Mutating a minibinder against an archaeal N-acetyltransferase

The target is an archaeal N-acetyltransferase, or possibly one domain of it: MESFSGEKVTLRPPREEDCELLASLRNDLRTQGWNQRLPPTRTPEIIKEKLKELGKKPNTALLMIDTKEDGAVGYVDYSERPPRLGATIGISIGTEHWGKGYALEAIELLLEFLFEERGLQVVSGWTLSGNKRAVGAAKKLGFERSARVREGAMIGGRVHDTVLMDMIREEYFESRGKENGMKGGGR

The starting binder is: PDYDLDEIEAQVDKLEKTFNEKDQKKTMAELMKLLANPKVPRKDKNRILRMIMRLIFLYDVYIKFFEQ

Folding the sequences together gives this model.
């Protein structure tokens, strides 16, 4: 996958030098949904091996959120499931870079790629139901809640409810005033 | 129509409360078959797509967490 850019953010493939940032995000309880029982010991070498594994999968990717002002600040990821129909997405941004609009722009760029270039029919993401920032951001982007699972995640020795947020292809194009490339296929 | 999405959605709702891997796979197969059927209108296909993503989410919650 090539890189693509918005006003503040470029989504780009990870490089070896990004592994320290990725490890630090992985180890920060705040970026991992509040949450791991103890800070995990994730080294850049473990991250490097994970990135090699992801590079072998044709329907999965991790992209760095690289910014004009702050350099690399986080990542987005996606996994196509079912292939060519839907994707589940994720995002993590270092807490010192929150509040600058990076998450909204990064996800919008990813939605553009998934709906317009990959031609997917549905995109989803999940978060903790108590993560008001993530839920609010998803709603601003046009996601709707479609499921909730009580005690769906354990973080920091505590169980949390999880929510699924999704967006259908027609909703994406209509809300953004764009022409849907499936004009002859349906209503 | 030869199908009842309210009935299938009730199956998904039940799995959300009382998960069963065998039934999740059975319901997934049923939804994928309907999605492939050209006679199913787009409105119903969109509803089917949301249920498919719900089933994937439930599988990840109940199966992947136990494998950790």
């Amino acid at each position: 996958m090539e890189s693509f850019s918005g006003e503040k953010v470029t989504l780009r493939p990870p490089r070896e030098e990004d592994c320290e940032l990725l490890a630090s995000l992985r180890n920060d309880l705040r970026t991992q949904g509040w949450n791991q029982r103890l800070p995990p010991t994730r080294t850049p070498e473990i991250i490097k091996e994970k990135l090699k594994e992801l590079g072998k999968k044709p329907n999965t990717a991790l992209l760095m959120i690289d910014t004009k002002e702050d350099g690399a600040v986080g990542y987005v990821d996606y996994s196509e499931r079912p292939p060519r129909l839907g994707a589940t997405i994720g995002i993590s941004i270092g807490t010192e870079h929150w509040g600058k609009g990076y998450a909204l722009e990064a996800i919008e760029l990813l939605l553009e790629f998934l709906f317009e270039e990959r031609g997917l029919q549905v995109v989803s993401g999940w978060t903790l139901s108590g993560n008001k920032r993530a839920v609010g951001a998803a709603k601003k982007l046009g996601f709707e809640r479609s499921a909730r699972v009580r005690e769906g995640a354990m973080i920091g020795g505590r169980v949390h409810d999880t929510v699924l947020m999704d967006m259908i292809r027609e909703e994406y194009f209509e809300s953004r005033g764009k022409e849907n490339g499936m004009k002859g296929g349906g209503r | 129509p030869d199908y009842d999405l309210d009935e299938i959605e009730a199956q998904v709702d039940k799995l959300e409360k009382t998960f069963n891997e065998k039934d999740q796979k059975k319901t997934m197969a049923e939804l994928m078959k309907l999605l492939a059927n050209p006679k199913v209108p787009r409105k119903d296909k969109n509803r089917i797509l949301r249920m498919i993503m719900r089933l994937i989410f439930l599988y990840d919650v109940y199966i992947k967490f136990f494998e950790q």

All structures and binding outcomes here are computed predictions, not laboratory measurements.

Q: The starting design is the first reference. Its E16, in helix 1, grazes target A147, R148 and V149. Would you expect E16D to help this binder engage the target?

A: No, it is predicted to hinder engagement severely, and the reference stays. D16 still brushes target R148 and V149, while, among other shifts, binder F57 loses target A147 and T162. A charge held closer to the backbone may suit this partly nonpolar spot poorly.

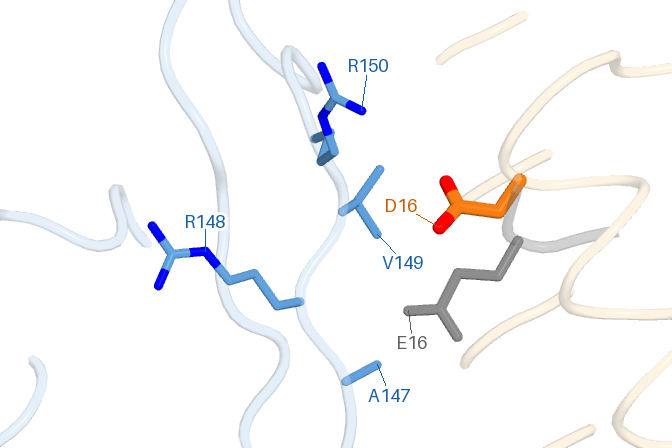
E16D, with the old side chain in gray, the new one in orange, and target A147, R148, V149 and R150 in blue. Here and below, any dashes link polar atoms that lie close in one sampled model; some don't hold up in repeat predictions, and the text doesn't count them.

Q: In binder helix 3, M53 rests on target V122, and F65 skims target G152. Is the mutant with M53F and F65E predicted to bind worse than the reference?

A: Yes, it is predicted to be far worse and is discarded. It has no reliable placement on the target, so its contacts cannot be read. A rigid ring at 53 or a new charge at 65 could be responsible.

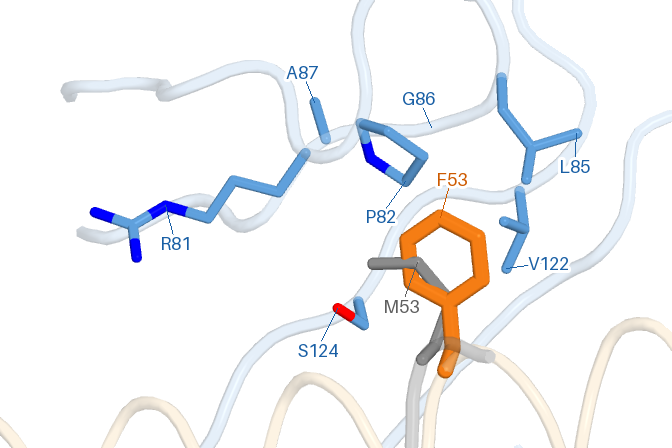
M53F with target R81, P82, G86, A87 and V122.

Q: Binder E16 makes only glancing contact with target A147, R148 and V149. What's the predicted effect of E16L on binding?

A: Positive, and this mutant becomes the reference. L16 lightly touches target V149, and binder R54 gains a hydrogen bond to target S146. Leucine probably suits the nearby nonpolar side chains better than an acid does.

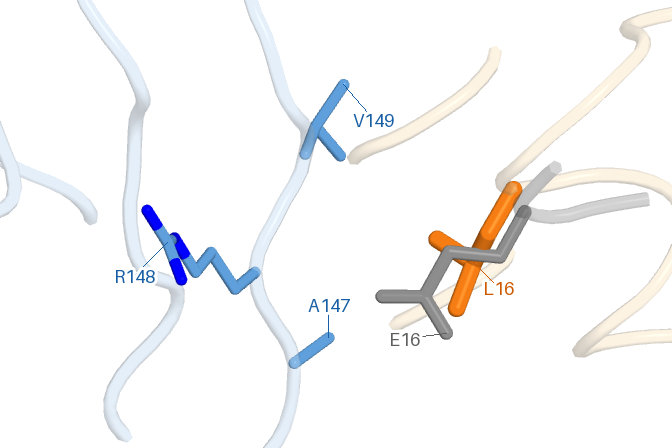
E16L beside target A147, R148 and V149.

Q: Binder M53 now lies against target V122 and S124. Should I expect M53H to boost binding?

A: No, expect little change, so M53 stays. H53 hydrogen-bonds to target S124 and the R81 backbone, and contacts G86, A87 and V122. These gains may be offset as binder I52 and I56 lose target P82 and binder R54 loses target L164.

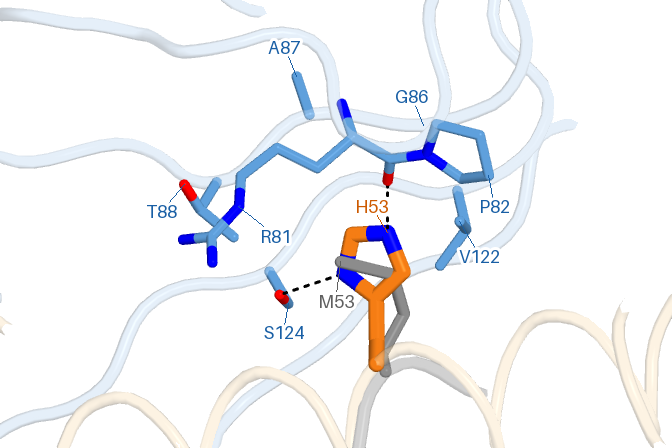
M53H among target R81, G86, A87, V122 and S124.

Q: Binder D13, in helix 1, has no lasting target contact, while M53 meets target V122 and S124. Is the interaction likely to be reinforced by D13E with M53W?

A: No, it is predicted to be badly undermined, and neither is kept. E13 finds no partner, and W53 meets target R81, G86, A87 and V122. Tryptophan may be too bulky here, though its effect is not isolated. Contacts with target P82 and L164 are lost, but histidine loses the same ones without penalty.

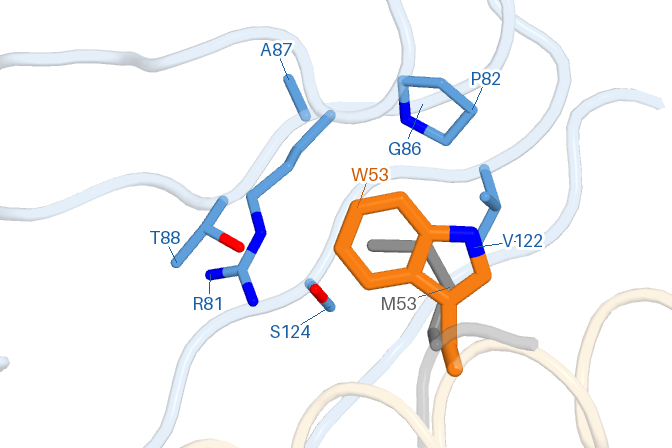
M53W among target R81, P82, G86, A87 and V122.

Q: Binder Y62, in helix 3, leans on target V149. If the binder carried Y62F, would its predicted binding get stronger?

A: No, predicted binding would stay about the same, and Y62 remains. F62 also leans on target V149, which suggests that the ring makes this contact and the hydroxyl adds little.

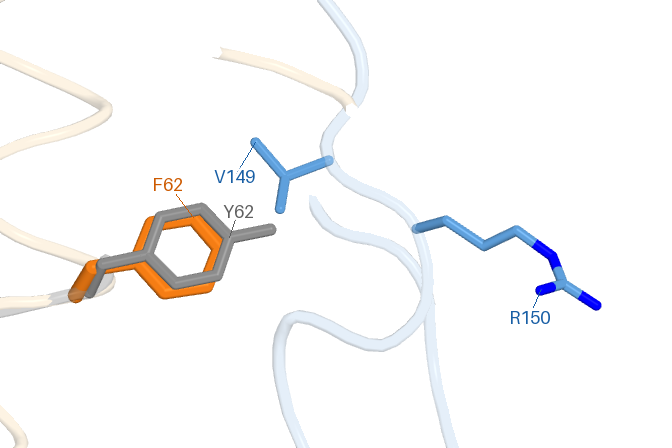
Y62F beside target V149 and R150.

Q: In binder helix 3, R42 just reaches target Q121 and E170, and Y62 covers target V149. Would you expect R42K with Y62D to help this binder engage the target?

A: No, the pair is expected to hinder engagement greatly and is dropped. K42 forms a salt bridge with target E170, but D62 holds no stable contact and the binder shifts position. Trading a ring for a charge beside a nonpolar valine is the likelier cause, although neither mutation is tested alone.

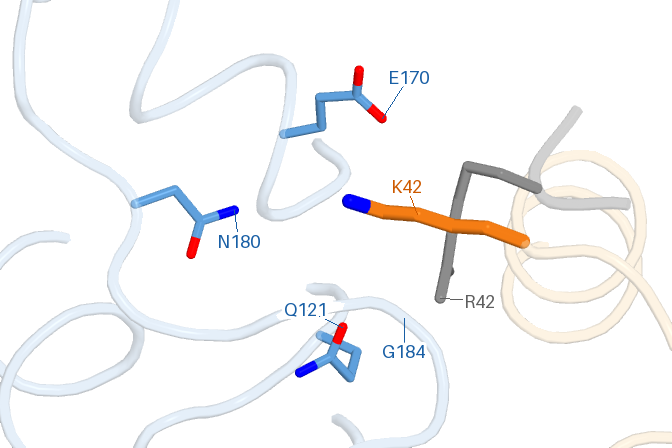
R42K with target Q121, E170, N180 and G184.

Q: Binder L16 brushes target V149. Binder R54, in helix 3, hydrogen-bonds to the backbone and side chain of target S146 and lies along A147 and L164. Is the mutant with L16Y and R54N predicted to bind worse than the reference?

A: Yes, it is predicted to be much worse, and the reference stands. Y16 settles against target V149. N54 keeps one hydrogen bond to target S146 but loses the backbone bond and the packing. Asparagine may be too short to replace arginine, though the tyrosine could share the blame.

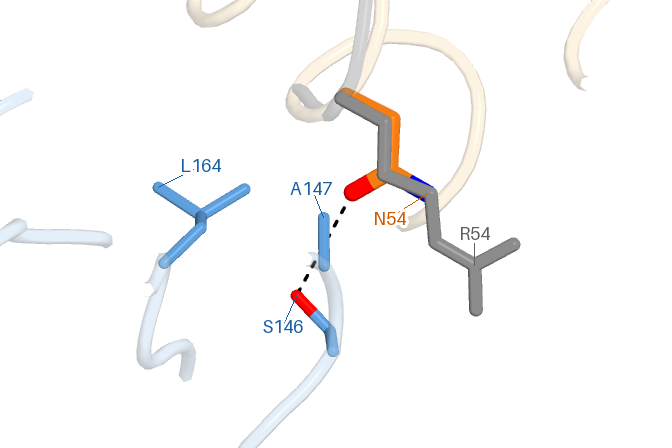
R54N with target S146, A147 and L164.

Q: Binder F65, at the end of helix 3, lightly touches target M154. What's the predicted effect of F65V on binding?

A: Neutral, so F65 stays. V65 grazes target G152 instead, and binder R42 gains a hydrogen bond to target Q121. One marginal contact replaces another, so a large ring seems unnecessary here.

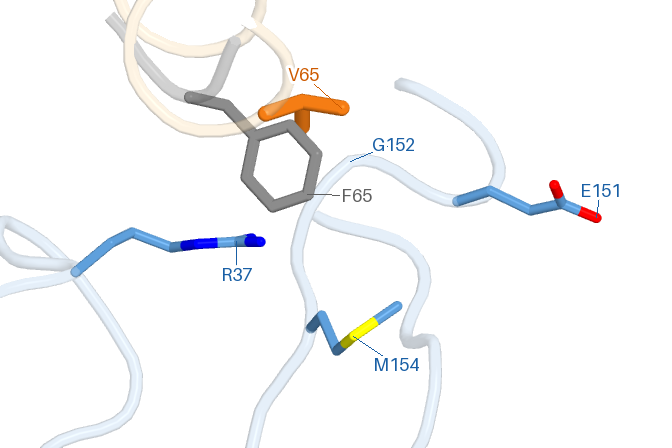
F65V near target R37, E151, G152 and M154.

Q: Binder K22, in helix 2, has no persistent contact with the target. Should I expect K22E to boost binding?

A: No, expect no real change, and the mutation is not kept. E22 has no target partner either, which probably explains why reversing the charge matters so little.

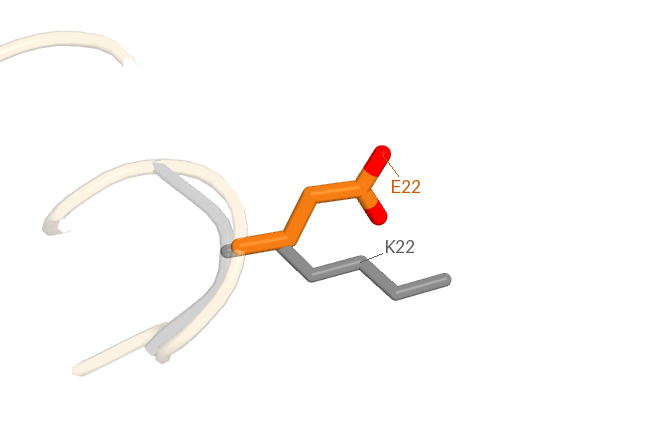
K22E, with no target residue close enough to be drawn.

Q: Binder N46, in helix 3, sits against target I168 and hydrogen-bonds to E170. Is the interaction likely to be reinforced by N46T?

A: Yes, it is predicted to be reinforced, and N46T joins E16L in the reference. T46 keeps target I168 without the hydrogen bond. Binder L49 gains target P82 and binder M53 gains target A87, while binder R50 loses its salt bridges to target E144 and E171 and its packing against D166. A closer nonpolar fit may outweigh the lost polar contacts.

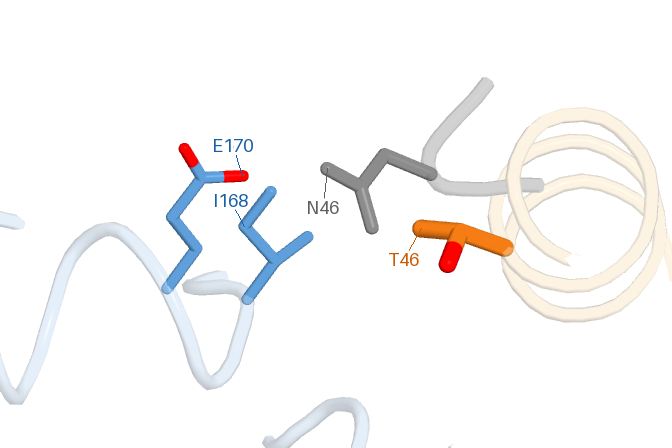
N46T beside target I168 and E170.

Q: Binder M32, in helix 2, rests on target P82. If the binder carried M32Y, would its predicted binding get stronger?

A: No, predicted binding would hardly move, and M32 remains. Y32 rests on the same proline, and binder F65 makes fuller contact with target M154. Either side chain seems able to cover this nonpolar spot.

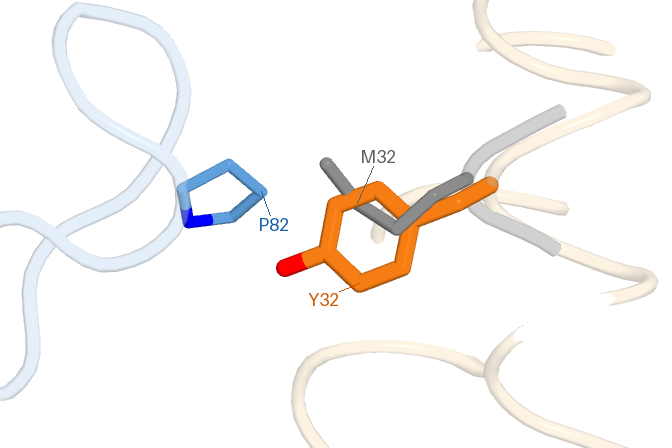
M32Y beside target P82.

Q: Binder M53 now lies over target G86 and A87. Would you expect M53F alone to help this binder engage the target?

A: No, it is predicted to hinder engagement sharply and is rejected. F53 adds target T88 and V122 to those contacts, but binder I52 loses target P82. Touching more residues need not mean fitting better: the site seems to accept flexible methionine or the smaller, polar histidine more readily than a large ring.

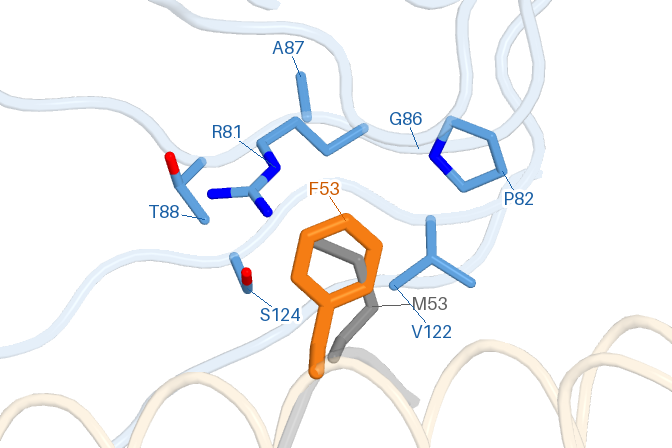
M53F among target P82, G86, A87, T88 and V122.

Q: In binder helix 3, F57 nestles among target W126, A147, V149, T162, V163 and L164, and D60 forms a salt bridge with target R81. Is the mutant with F57L and D60E predicted to bind worse than the reference?

A: Yes, it is predicted to be worse and is set aside. L57 keeps target L164 but otherwise moves to T88, S124 and G125. E60 trades the salt bridge for a hydrogen bond to target T88, and binder R54 loses its hydrogen bonds to target S146. Leucine may underfill the ring's site, but either mutation could contribute.

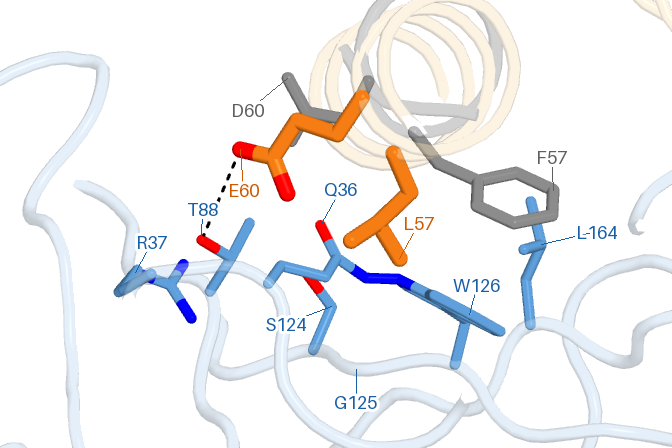
F57L and D60E with target T88, S124, G125, W126 and L164.

Q: Binder R50, in helix 3, forms a salt bridge with target D166 and lies against I168. What's the predicted effect of R50A on binding?

A: Negative, and strongly so, which leaves R50 in place. The mutant cannot be positioned on the target with any certainty. Alanine has neither the charge nor the reach of arginine, so it probably removes an anchor.

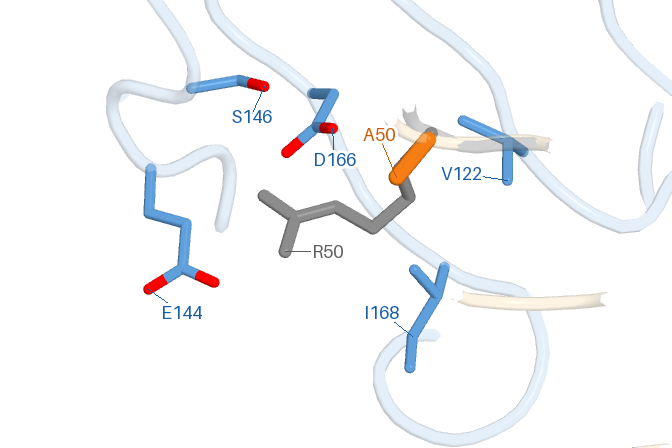
R50A, laid onto the earlier design's pose, with target V122, E144, S146, D166 and I168.

Q: Binder V61, in helix 3, contacts target W126, while F66, in the binder's following loop, has no regular target partner. Should I expect V61L with F66G to boost binding?

A: Yes, a boost is predicted, and both enter the reference. L61 reaches target V149, G152 and T162 as well as W126, although binder K64 loses that tryptophan. G66 stays unengaged. The longer leucine plausibly fills the patch better, but the gain cannot be assigned to either mutation alone.

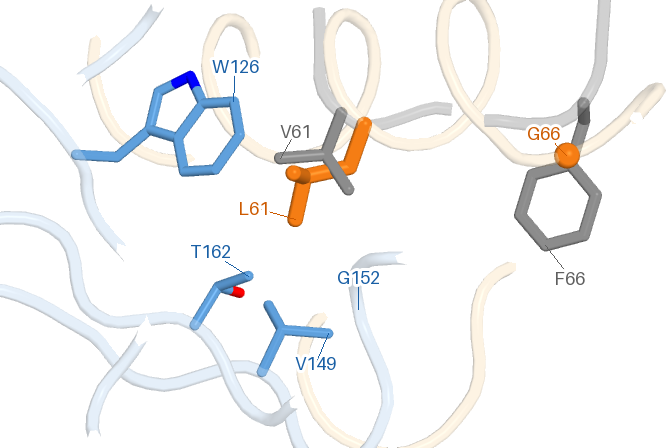
V61L and F66G with target W126, V149, G152 and T162.

Q: Binder R54 hydrogen-bonds to the backbone and side chain of target S146 and rests on A147. Is the interaction likely to be reinforced by R54H?

A: No, it is predicted to be heavily undermined, so R54 stays. H54 bonds to the side chain of target S146 and contacts A147 and L164, but the backbone bond is gone. Binder F57 also loses target A147 and T162. Asparagine misses the same backbone bond, which suggests that arginine's reach matters.

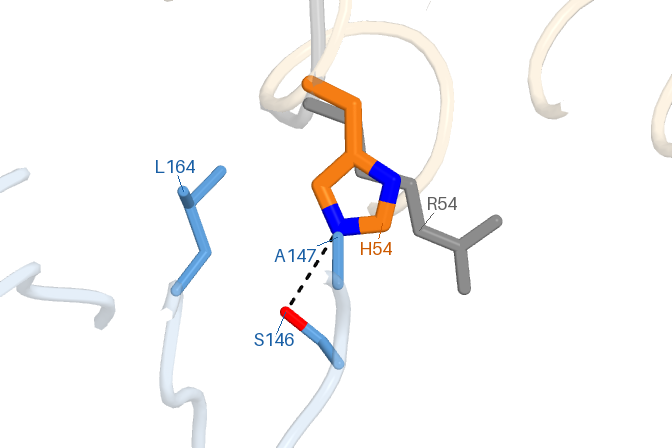
R54H with target S146, A147 and L164.

Q: Binder R42 now skims target loop residues G184, G185 and G186. If the binder carried R42Q, would its predicted binding get stronger?

A: No, predicted binding would be much the same, and R42 remains. Q42 has no lasting target contact, while binder M53 picks up target V122. The arginine's light touch on the loop apparently contributes little.

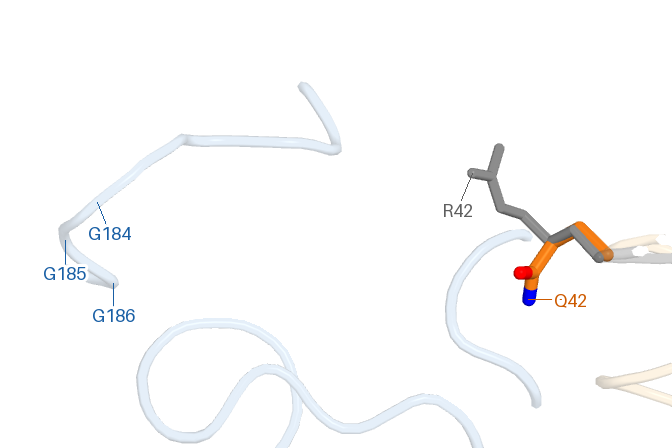
R42Q near target G184, G185 and G186.

The best design overall carries E16L, N46T, V61L and F66G. It is predicted to bind far better than the start, with a confidently modelled interface: PDYDLDEIEAQVDKLLKTFNEKDQKKTMAELMKLLANPKVPRKDKTRILRMIMRLIFLYDLYIKFGEQ

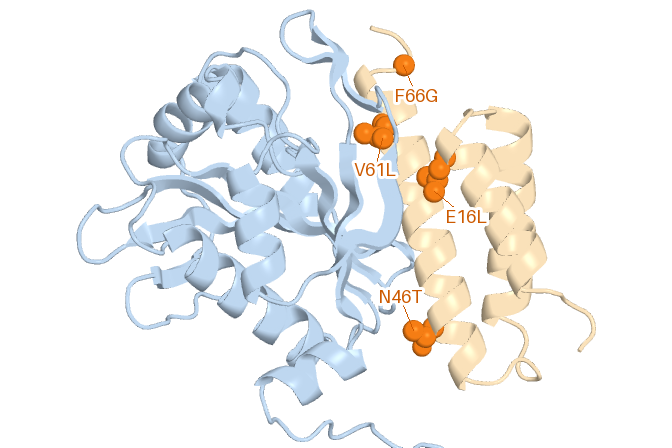
The final complex, with the target in pale blue, the binder in pale orange and the side chains that differ from the start as orange spheres.

The predictions favor a binder that lays helix 3 across the target's strands, with nonpolar side chains supported by long arginines. Binder R50 pairs with target D166, and binder R54 reaches the backbone and side chain of target S146. An aromatic ring at binder position 57 and leucine at 61 cover the target patch around W126, V149 and T162, while binder D60 pairs with target R81, though the evidence for these three comes from paired mutations.

The predictions also favor leucine over an acid at binder position 16, threonine at 46 against target I168, and methionine or histidine at 53 over target G86 and A87. Binder L35, L49, I52 and I56 add nonpolar contacts around target R81, P82 and L85 but are untested. Binder positions 22, 32, 42 and 65 tolerate the single mutations tried, and position 62 accepts tyrosine or phenylalanine. The changes to avoid are large rings at 53, shorter replacements for the arginines at 50 and 54, aspartate at 16 and, less certainly, aspartate at 62.